The target is the double zinc ribbon domain-containing protein.

Target sequence: MVHVLDFLLPPRCGGCRRIGSWLCGGCRARIRHLEEPLCRRCGVELPSARRECGCRARLKSLSRLRSAVAYEGPIERAVHRFKYEGWRRLAVPLAMLIAERLAVEGVSAPWVVSVPLHPQRLGQRGFNQAELLARELRRRLALGSPAGVLVRTRPNPPQVGQDRKRRFENVAGAFVWKGGAIEAESILLVDDVATTGATLDACASALRAAGSGPVTGVSVARVNV

Starting minibinder: MSDEEMLEFIIKNPKATSKFLRNLQNDIYDGVEDIEFGDDDSEFSAEEIIEMLILFLKIRKLIIQILTSDDKDLLSKESKELLEEFV

A model of the two together, with the target as the first chain:
């Protein structure tokens, strides 16, 4: 059925706009992958002179954070179209990048939960990118979700120019799980782009408080800050 | 709405047309996948998906008609590029 749609409604690449697929082989070949050494906890690229990542002091609720690729080039363009130009079908190839990363890392969990979008942004975009990614992961990997929903309880924090400490402070306590207790199962917590991991860690805190097992944060792309 | 009325609307409103087609494409693909995965939360019936597909293809045909005629000169370069994404 979907194959017939590709003939009748031909996809265009989120990276280069060429007809034929939602993320073409040429753009896939130009993806910048994260280069070792990587932080074993948060997955950020470490400079060769750096002895340690400071993330252990800040990522208190996530067991780890992994991003599939670097936020550059064709991925940056695809994420922009996904977020702002209504290219909802990009959730498919972008979620498969996450799935590939999970397979390489040997990470599995029965449940996938998305980072909630602030209500103002949901009204502007009409959909939650993280939930589209989570839905694709559940469908294609045969995973589920716990009964309930993660919600944002506070307005967006101040923007622009914030350092890592301020980003963590701005989101602390901003999320709550609405639902019954989670039965100690592992959770994949999904977002589209990760920077410091502050939002993912705040979401993980709410999931842990609801009784979850280990929470692995995953994103399509990682921004080096 | 007649074909002539649709042609006039497309020429006068290329950005709105492009956005409508994007949403229609999204909804058609989502609807087909919901059926294939057997999801009970499907928003559209098979009949509704077919109606959306017929509408998409009709609008696409009219865009092709505009872009292959002198009417293309009524469109800015940006507007042509937006509409060409669906052809």
């Amino acid at each position: 059925m979907v194959h017939v749609l590709d003939f009748l409604l031909p996809p265009r690449c989120g990276g280069c706009r060429r007809i034929g697929s939602w993320l073409c082989g040429g753009c896939r070949a130009r993806i910048r992958h994260l280069e070792e050494p990587l932080c074993r906890r948060c997955g950020v690229e470490l400079p060769s002179a750096r002895r340690e990542c400071g993330c252990r002091a800040r990522l208190k609720s996530l067991s780890r954070l992994r991003s599939a690729v670097a936020y550059e080039g064709p991925i940056e363009r695809a994420v922009h179209r996904f977020k702002y130009e209504g290219w909802r079908r990009l959730a498919v190839p972008l979620a498969m990048l996450i799935a590939e990363r999970l397979a390489v890392e040997g990470v599995s969990a029965p449940w996938v939960v998305s980072v909630p979008l602030h209500p103002q942004r949901l009204g502007q975009r009409g959909f939650n990118q993280a939930e589209l990614l989570a839905r694709e992961l559940r469908r294609r990997l045969a995973l589920g979700s716990p009964a309930g929903v993660l919600v944002r309880t506070r307005p967006n924090p101040p923007q622009v120019g914030q350092d890592r400490k301020r980003r963590f402070e701005n989101v602390a306590g901003a999320f709550v799980w609405k639902g019954g207790a989670i039965e100690a199962e592992s959770i994949l917590l999904v977002d589209d782009v990760a920077t410091t991991g502050a939002t993912l860690d705040a979401c993980a805190s709410a999931l842990r408080a609801a009784g979850s097992g280990p929470v692995t944060g995953v994103s399509v792309a990682r921004v080096n800050v | 709405m007649s074909d002539e009325e649709m042609l006039e609307f497309i020429i006068k409103n290329p950005k709105a047309t492009s956005k409508f087609l994007r949403n229609l494409q999204n909804d058609i693909y989502d609807g087909v996948e919901d059926i294939e995965f057997g999801d009970d939360d499907s928003e559209f019936s098979a009949e509704e998906i077919i109606e959306m597909l017929i509408l998409f293809l009709k609008i696409r045909k009219l865009i092709i008609q505009i872009l292959t005629s002198d009417d293309k000169d009524l469109l800015s370069k940006e507007s042509k590029e937006l509409l060409e994404e669906f052809v």

Every structure and binding outcome described here is a computational prediction, not a measurement.

## Candidate 1

The binder takes Asp41 to Ser, in a loop with no steady target contact, and Glu85 to Phe, in helix 5. Glu85 lies against target Arg12 and forms a salt bridge with Arg17. With these replacements, the predicted complex holds about as before, so the starting design remains the parent sequence. Phe85 gives up the bridge but adds packing on target Trp87, plausibly an even trade.

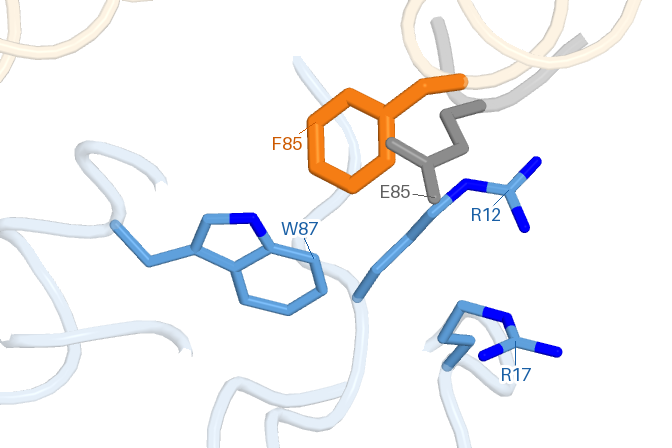
Glu85 to Phe, with the old side chain gray, the new one orange, and target Arg12, Arg17 and Trp87 blue. In every panel, a dashed line is a polar contact in that particular model; a bond that most other predictions lack is treated as absent in the text.

## Candidate 2

The replacements are Asp39 to Ser, Asp41 to Pro and Arg60 to Ile. Loop residue Asp39 pairs with target Arg135 and Arg139, Asp41 makes no lasting contact, and Arg60 in helix 3 grazes target Leu8. For this set, predicted binding is far lower, and no reliable pose emerges. Losing the acid or stiffening the loop with proline could be responsible.

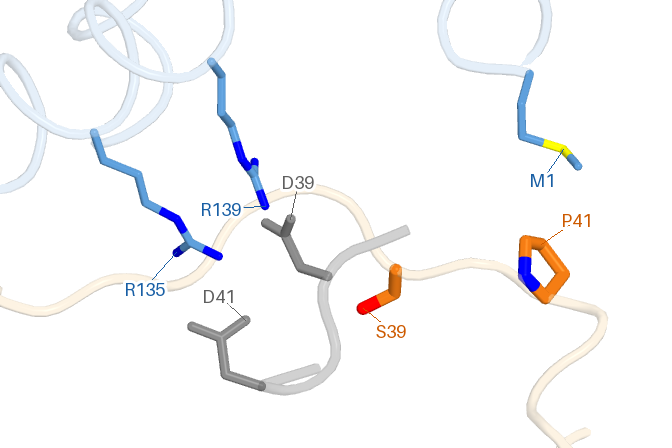
Asp39 to Ser and Asp41 to Pro, overlaid on the parent pose near target Met1, Arg135 and Arg139.

## Candidate 3

Asp30 to Ala alters a helix 2 acid paired with target Arg88 and Arg89, and Phe56 to Arg alters a helix 3 ring resting on target Leu9. Put simply, the binder is predicted to stick about as before. Ala30 loses both partners, while Arg56 still lies against Leu9, probably through its hydrocarbon stem. The Asp30 bridges appear dispensable here.

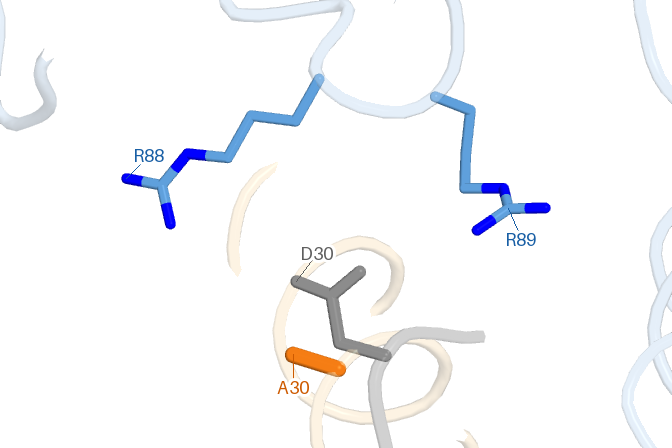
Asp30 to Ala, with target Arg88 and Arg89.

## Candidate 4

This candidate combines Asn26 to Asp, Tyr29 to Thr and Glu84 to Gln. In helix 2, Asn26 hydrogen-bonds to the target's Gly86 backbone, while Tyr29 sits among target Val2, Leu5, Leu9, Trp22 and Arg89 and hydrogen-bonds to Asp6 and nearby backbone. The Glu84 backbone bonds to target Arg12. Owing to these replacements, the modelled complex weakens sharply and has no dependable pose. Tyr29 is the leading suspect, since threonine cannot fill the same space.

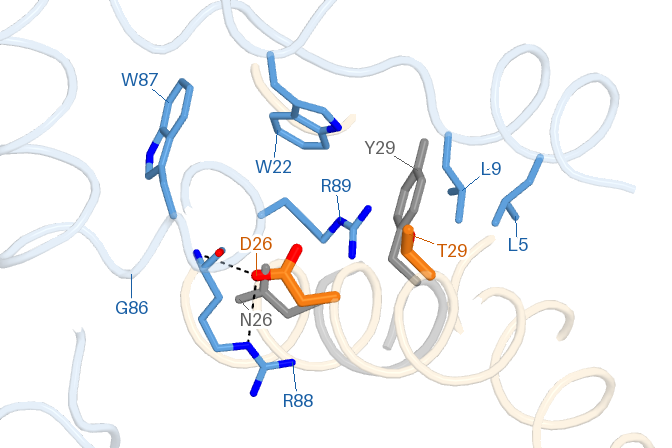
Tyr29 to Thr and Asn26 to Asp, with target Leu5, Leu9, Trp22, Gly86 and Arg89.

## Candidate 5

Arg22 to Met and Glu33 to Asp both fall in helix 2. Arg22 rests on target Gly86 and Trp87, and Glu33 pairs with target Arg89, Arg139 and Arg140, close to the like-charged Glu136. For this pair, predicted binding is steady. Met22 preserves the packing, suggesting that length matters more than charge there. The shorter Asp33 keeps only Arg89 as a partner, which seems to suffice.

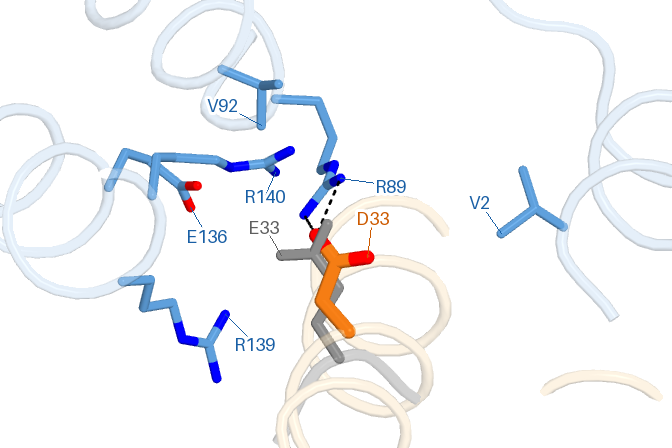
Glu33 to Asp, with target Arg89, Glu136, Arg139 and Arg140.

## Candidate 6

Ile11 to Leu changes a helix 1 residue outside the interface, and Asp39 to Glu lengthens the acid facing target Arg135 and Arg139. In short, the binder is expected to hold on much as before. Glu39 loses Arg135 but keeps its bridge to Arg139, so either acid appears workable in this parent sequence.

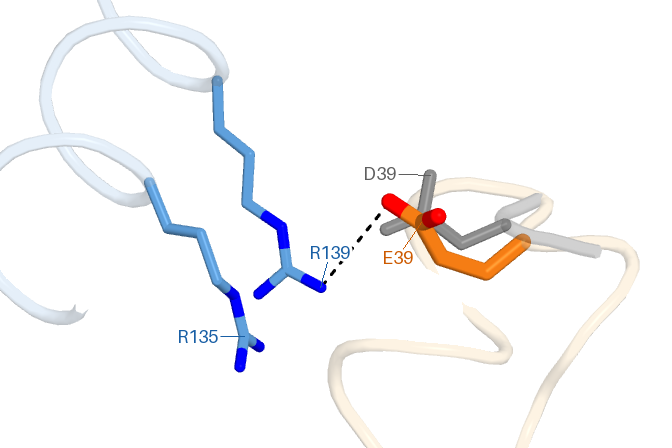
Asp39 to Glu, with target Arg135 and Arg139.

## Candidate 7

The replacements are Tyr29 to Glu, Glu84 to Val and Glu85 to Gly. Tyr29 nestles by target Leu5, Leu9 and Trp22, both glutamates bond to target Arg12 through their backbones, and Glu85 also pairs with Arg17. Owing to this combination, the predicted complex weakens greatly, leaving no trustworthy pose. A charge in the ring's largely nonpolar site is probably costly, though glycine may also loosen helix 5.

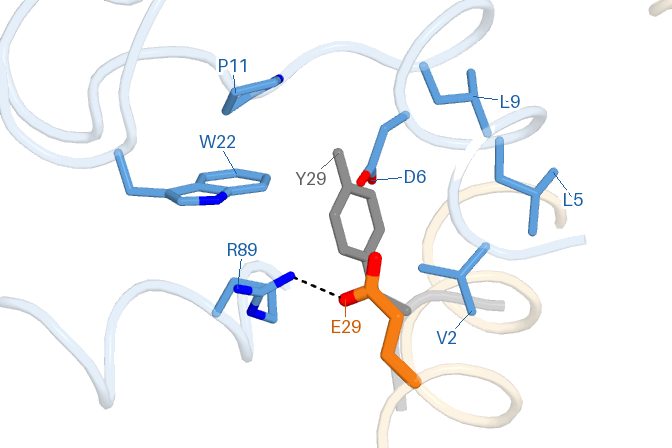
Tyr29 to Glu, with target Leu5, Asp6, Leu9, Trp22 and Arg89.

## Candidate 8

Asn23 to His changes a helix 2 residue that only brushes target Arg88, and Glu33 to Lys reverses the charge facing target Arg89, Arg139 and Arg140. For these replacements, computed binding is much lower, and the binder cannot be placed with confidence. Repulsion between Lys33 and the arginines is the likeliest explanation.

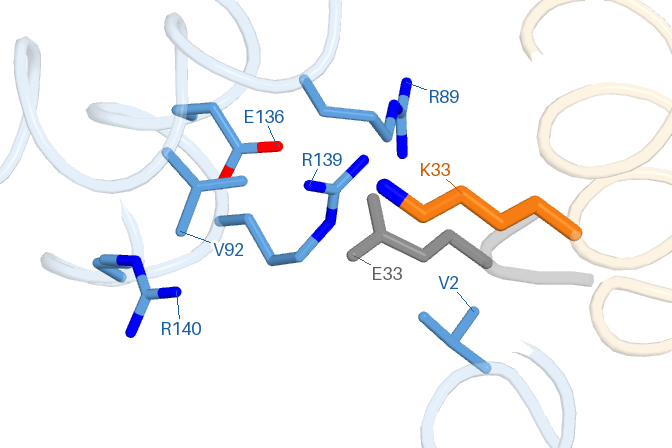
Glu33 to Lys, with target Arg89, Glu136, Arg139 and Arg140.

## Candidate 9

Leu53 to Thr and Leu57 to Val shorten side chains in helix 3. Leu53 leans on target Leu9, and Leu57 just reaches target Leu8 and Leu9. Put simply, the pair is predicted to make the binder stick more tightly, and this becomes the parent sequence. Thr53 touches the leucines only lightly, but Val57 settles on Leu8. Binder Gln25 now meets target Leu9 and Arg60 meets Pro10, while contacts with target Val2 are lost. Smaller side chains may let this face seat more snugly.

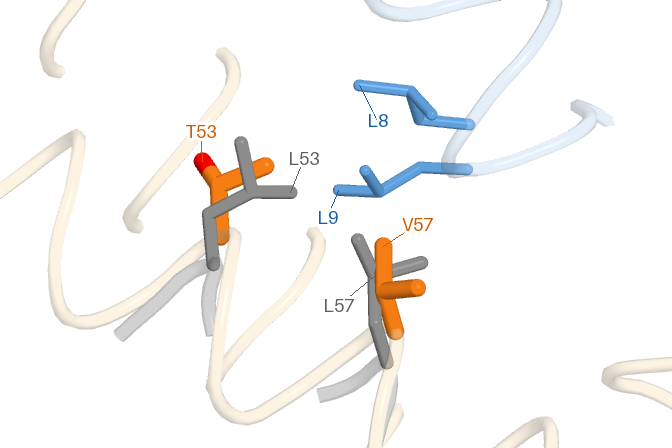
Leu53 to Thr and Leu57 to Val, with target Leu8 and Leu9.

## Candidate 10

The binder takes Arg22 to Leu and Arg60 to Trp. Arg22 lies on target Gly86 and Trp87, and Arg60 on target Pro10. Owing to these replacements, the modelled complex weakens. Leu22 misses Trp87, Trp60 finds no stable contact, and binder Tyr29 slips off target Leu9. Long, flexible side chains may reach these surfaces more easily, as Met22 does.

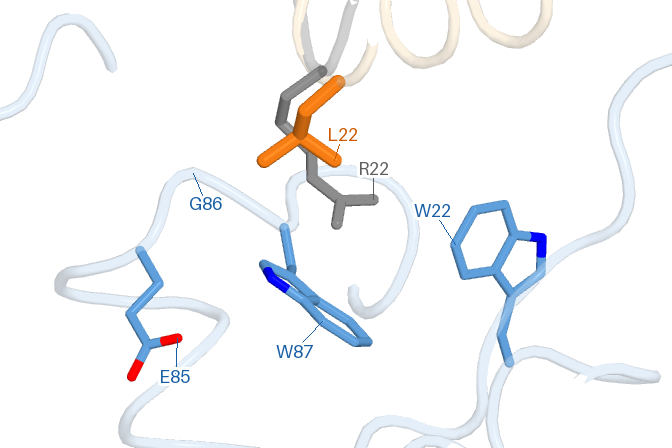
Arg22 to Leu, with target Trp22, Gly86 and Trp87.

## Candidate 11

Asn26 to Trp is paired with Glu85 to Asp. Asn26 hydrogen-bonds to the target backbone at Gly86 and Arg88, while binder Glu85 engages target Arg12 and Arg17. For this pair, predicted binding is far lower. Asp85 keeps its contacts, whereas Trp26 spreads over target Arg88, Arg89 and Leu132 without the hydrogen bonds. Extra bulk seems a poor substitute for a small amide matched to the backbone.

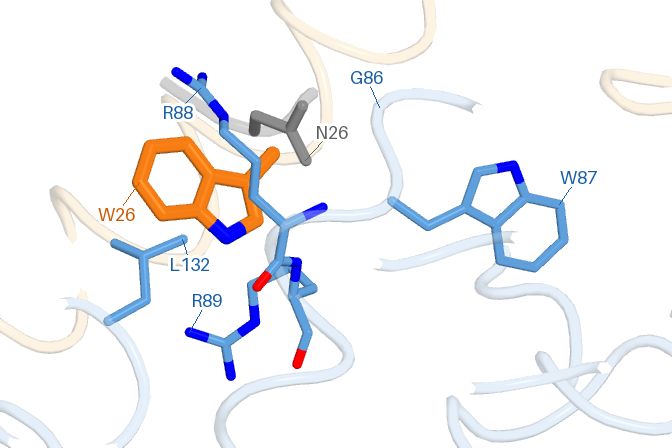
Asn26 to Trp, with target Gly86, Arg88, Arg89 and Leu132.

## Candidate 12

The replacements are Asn26 to Ala, Val32 to Trp and Phe56 to Thr. Asn26 holds the target backbone at Gly86 and Arg88, Val32 in helix 2 sits on target Leu5, and Phe56 covers target Leu9. In short, the binder is expected to stick far less tightly, with no convincing pose. Lost hydrogen bonds, crowding at Leu5 and thinner cover over Leu9 could each contribute.

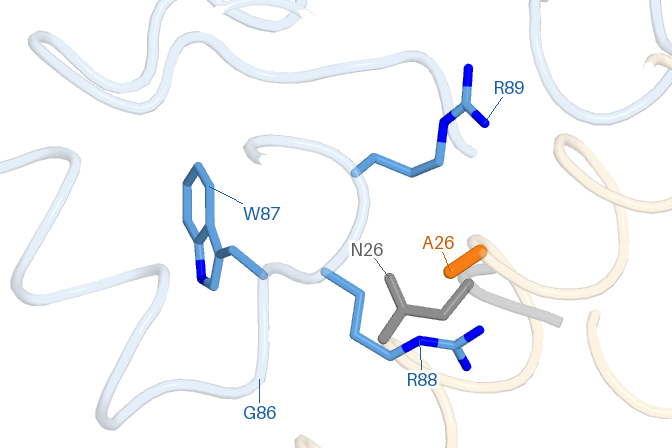
Asn26 to Ala, with target Gly86, Trp87, Arg88 and Arg89.

## Candidate 13

This candidate carries Asp30 to Glu, Ser45 to Thr and Val87 to Ser. Asp30 pairs with target Arg88 and Arg89, loop residue Ser45 has no regular partner, and the terminal Val87 bonds to target Arg12 through its backbone. Owing to these replacements, the predicted complex strengthens, and all are carried into the parent sequence. Glu30 keeps the Arg88 bridge and lies along Arg89, while Ser87 merely skims target Arg12 and Ile19. These contacts do not clearly explain the gain.

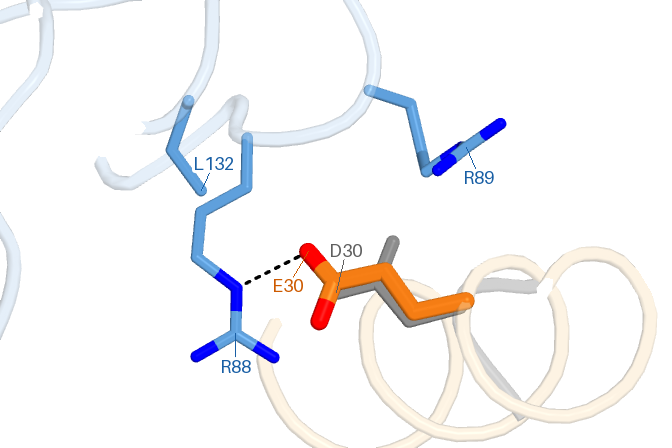
Asp30 to Glu, with target Arg88, Arg89 and Leu132.

## Candidate 14

Ile28 to Val trims a helix 2 residue resting on target Leu5 and Leu9, and Glu85 to Asn neutralizes an acid that engages target Arg12 and Arg17. For this pair, predicted binding is higher, making it the new parent sequence. Val28 keeps both leucines, and Asn85 hydrogen-bonds to Arg17, as does the binder's Glu81 backbone. Binder Thr53 now packs against target Leu8, and Asp39 regains Arg135. A small reseating may explain the gain, though neither replacement is tested alone.

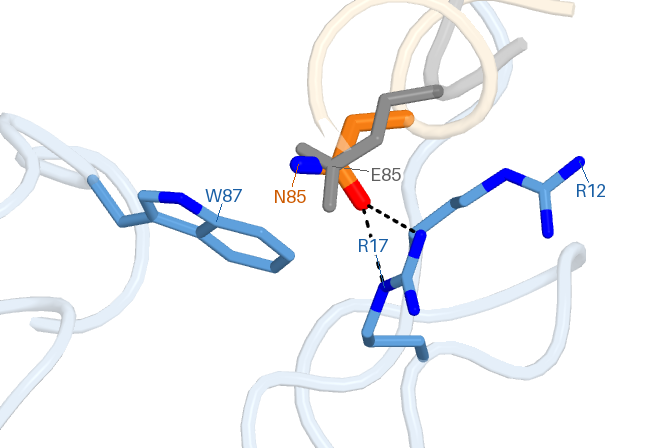
Glu85 to Asn, with target Arg12, Arg17 and Trp87.

## Candidate 15

Glu47 to Lys, in helix 3, and Leu75 to Phe, in a loop, change residues with no sustained target contact. Put simply, the binder is predicted to stick about as before. Neither new side chain engages the target, which probably explains why even a charge reversal is tolerated.

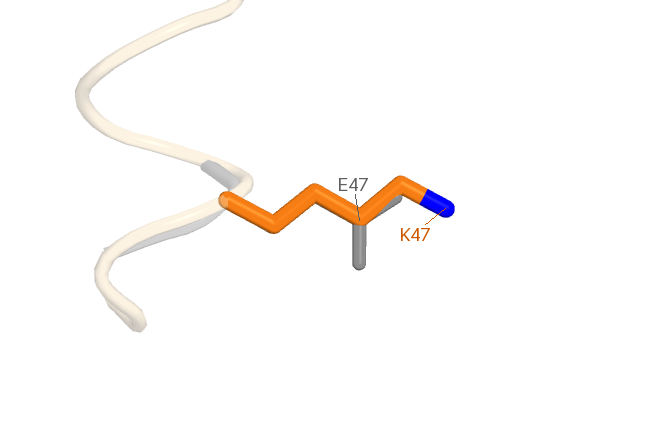
Glu47 to Lys, with no target residue close enough to be drawn.

## Candidate 16

The replacements are Ser2 to Thr, Asp39 to Glu and Leu82 to Lys. Only Asp39 has steady target partners, Arg135 and Arg139. Owing to this set, the modelled complex weakens sharply and lacks a reliable pose. Glu39 is tolerated in an earlier parent sequence, so suspicion falls on Lys82, which might disturb how helix 5 packs within the binder. The contacts cannot settle this.

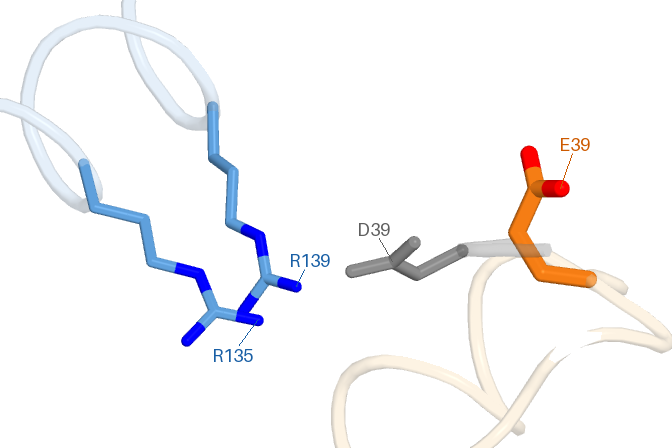
Asp39 to Glu, overlaid on the parent pose beside target Arg135 and Arg139.

## Candidate 17

Glu30 to Gln and Glu33 to Tyr neutralize helix 2 acids. Glu30 pairs with target Arg88, and Glu33 with Arg89, Arg139 and Arg140. For this pair, computed binding is far lower. Gln30 hardly reaches Arg89, Tyr33 only packs against and hydrogen-bonds to Arg139, and binder Asp34 and Asp39 lose salt bridges too. Since Ala30 is tolerated earlier, the missing charge at position 33 is the likelier cause.

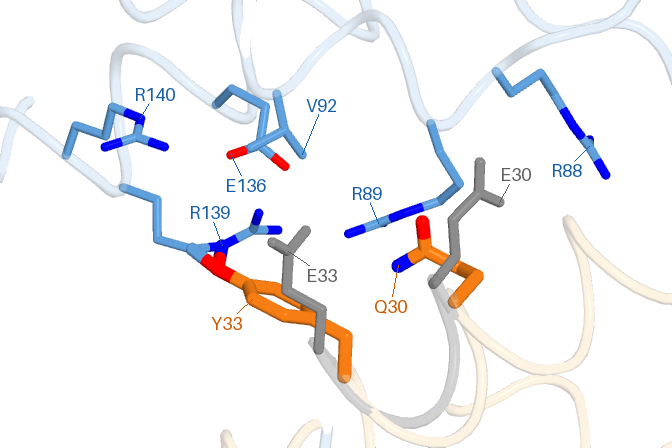
Glu33 to Tyr and Glu30 to Gln, with target Arg88, Arg89, Arg139 and Arg140.

## Candidate 18

Val28 to Glu changes a residue lying on target Leu5 and Leu9, and Glu30 to Tyr changes the acid paired with target Arg88. In short, the binder is predicted to stick much less tightly, and no credible pose remains. Pressing a charge against the leucines is probably costly, although the bulk of Tyr30 may contribute.

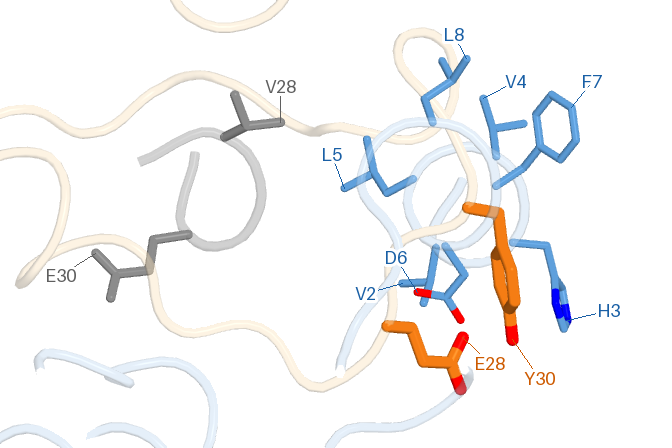
Val28 to Glu and Glu30 to Tyr, overlaid on the parent pose near target Val2, Leu5, Asp6 and Leu8.

## The final design

Candidate 14 is the best overall, with a confidently modelled interface and far better predicted binding than the start. It carries Ile28 to Val, Asp30 to Glu, Ser45 to Thr, Leu53 to Thr, Leu57 to Val, Glu85 to Asn and Val87 to Ser.

Final sequence: MSDEEMLEFIIKNPKATSKFLRNLQNDVYEGVEDIEFGDDDSEFTAEEIIEMTILFVKIRKLIIQILTSDDKDLLSKESKELLENFS

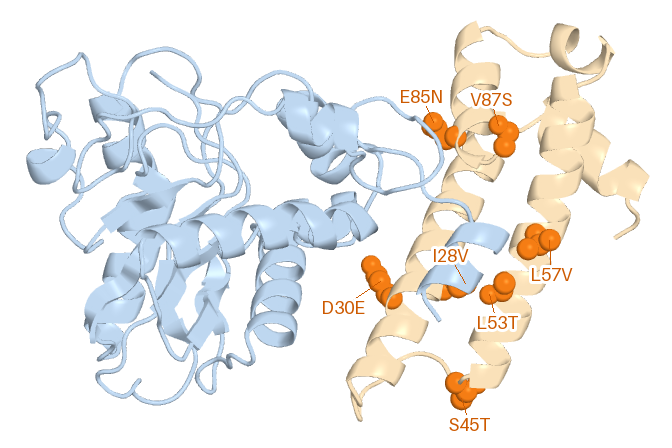
The final complex, with the target pale blue, the binder pale orange and side chains that differ from the start as orange spheres.

## What the target wants

The predictions favor a binder whose helix 2 carries the interface, with Tyr29 among target Leu5, Leu9 and Trp22 and Asn26 bonded to the backbone at Gly86 and Arg88. Every candidate replacing either fares far worse, though always alongside other replacements. Against target Leu5, Leu8 and Leu9, compact, uncharged side chains are favored at binder positions 28, 32, 53 and 57, with Phe56 covering Leu9.

The target's arginines call for acids, especially at binder position 33, supported by positions 27, 30, 34 and 39. Long, flexible side chains suit positions 22 and 60, while the binder's tail meets target Arg12 and Arg17 largely through hydrogen bonds and needs no charge at position 85. The predictions argue against lysine or tyrosine at position 33, an acid at 28 or 29, tryptophan at 26 or 32 and, more tentatively, lysine at 82.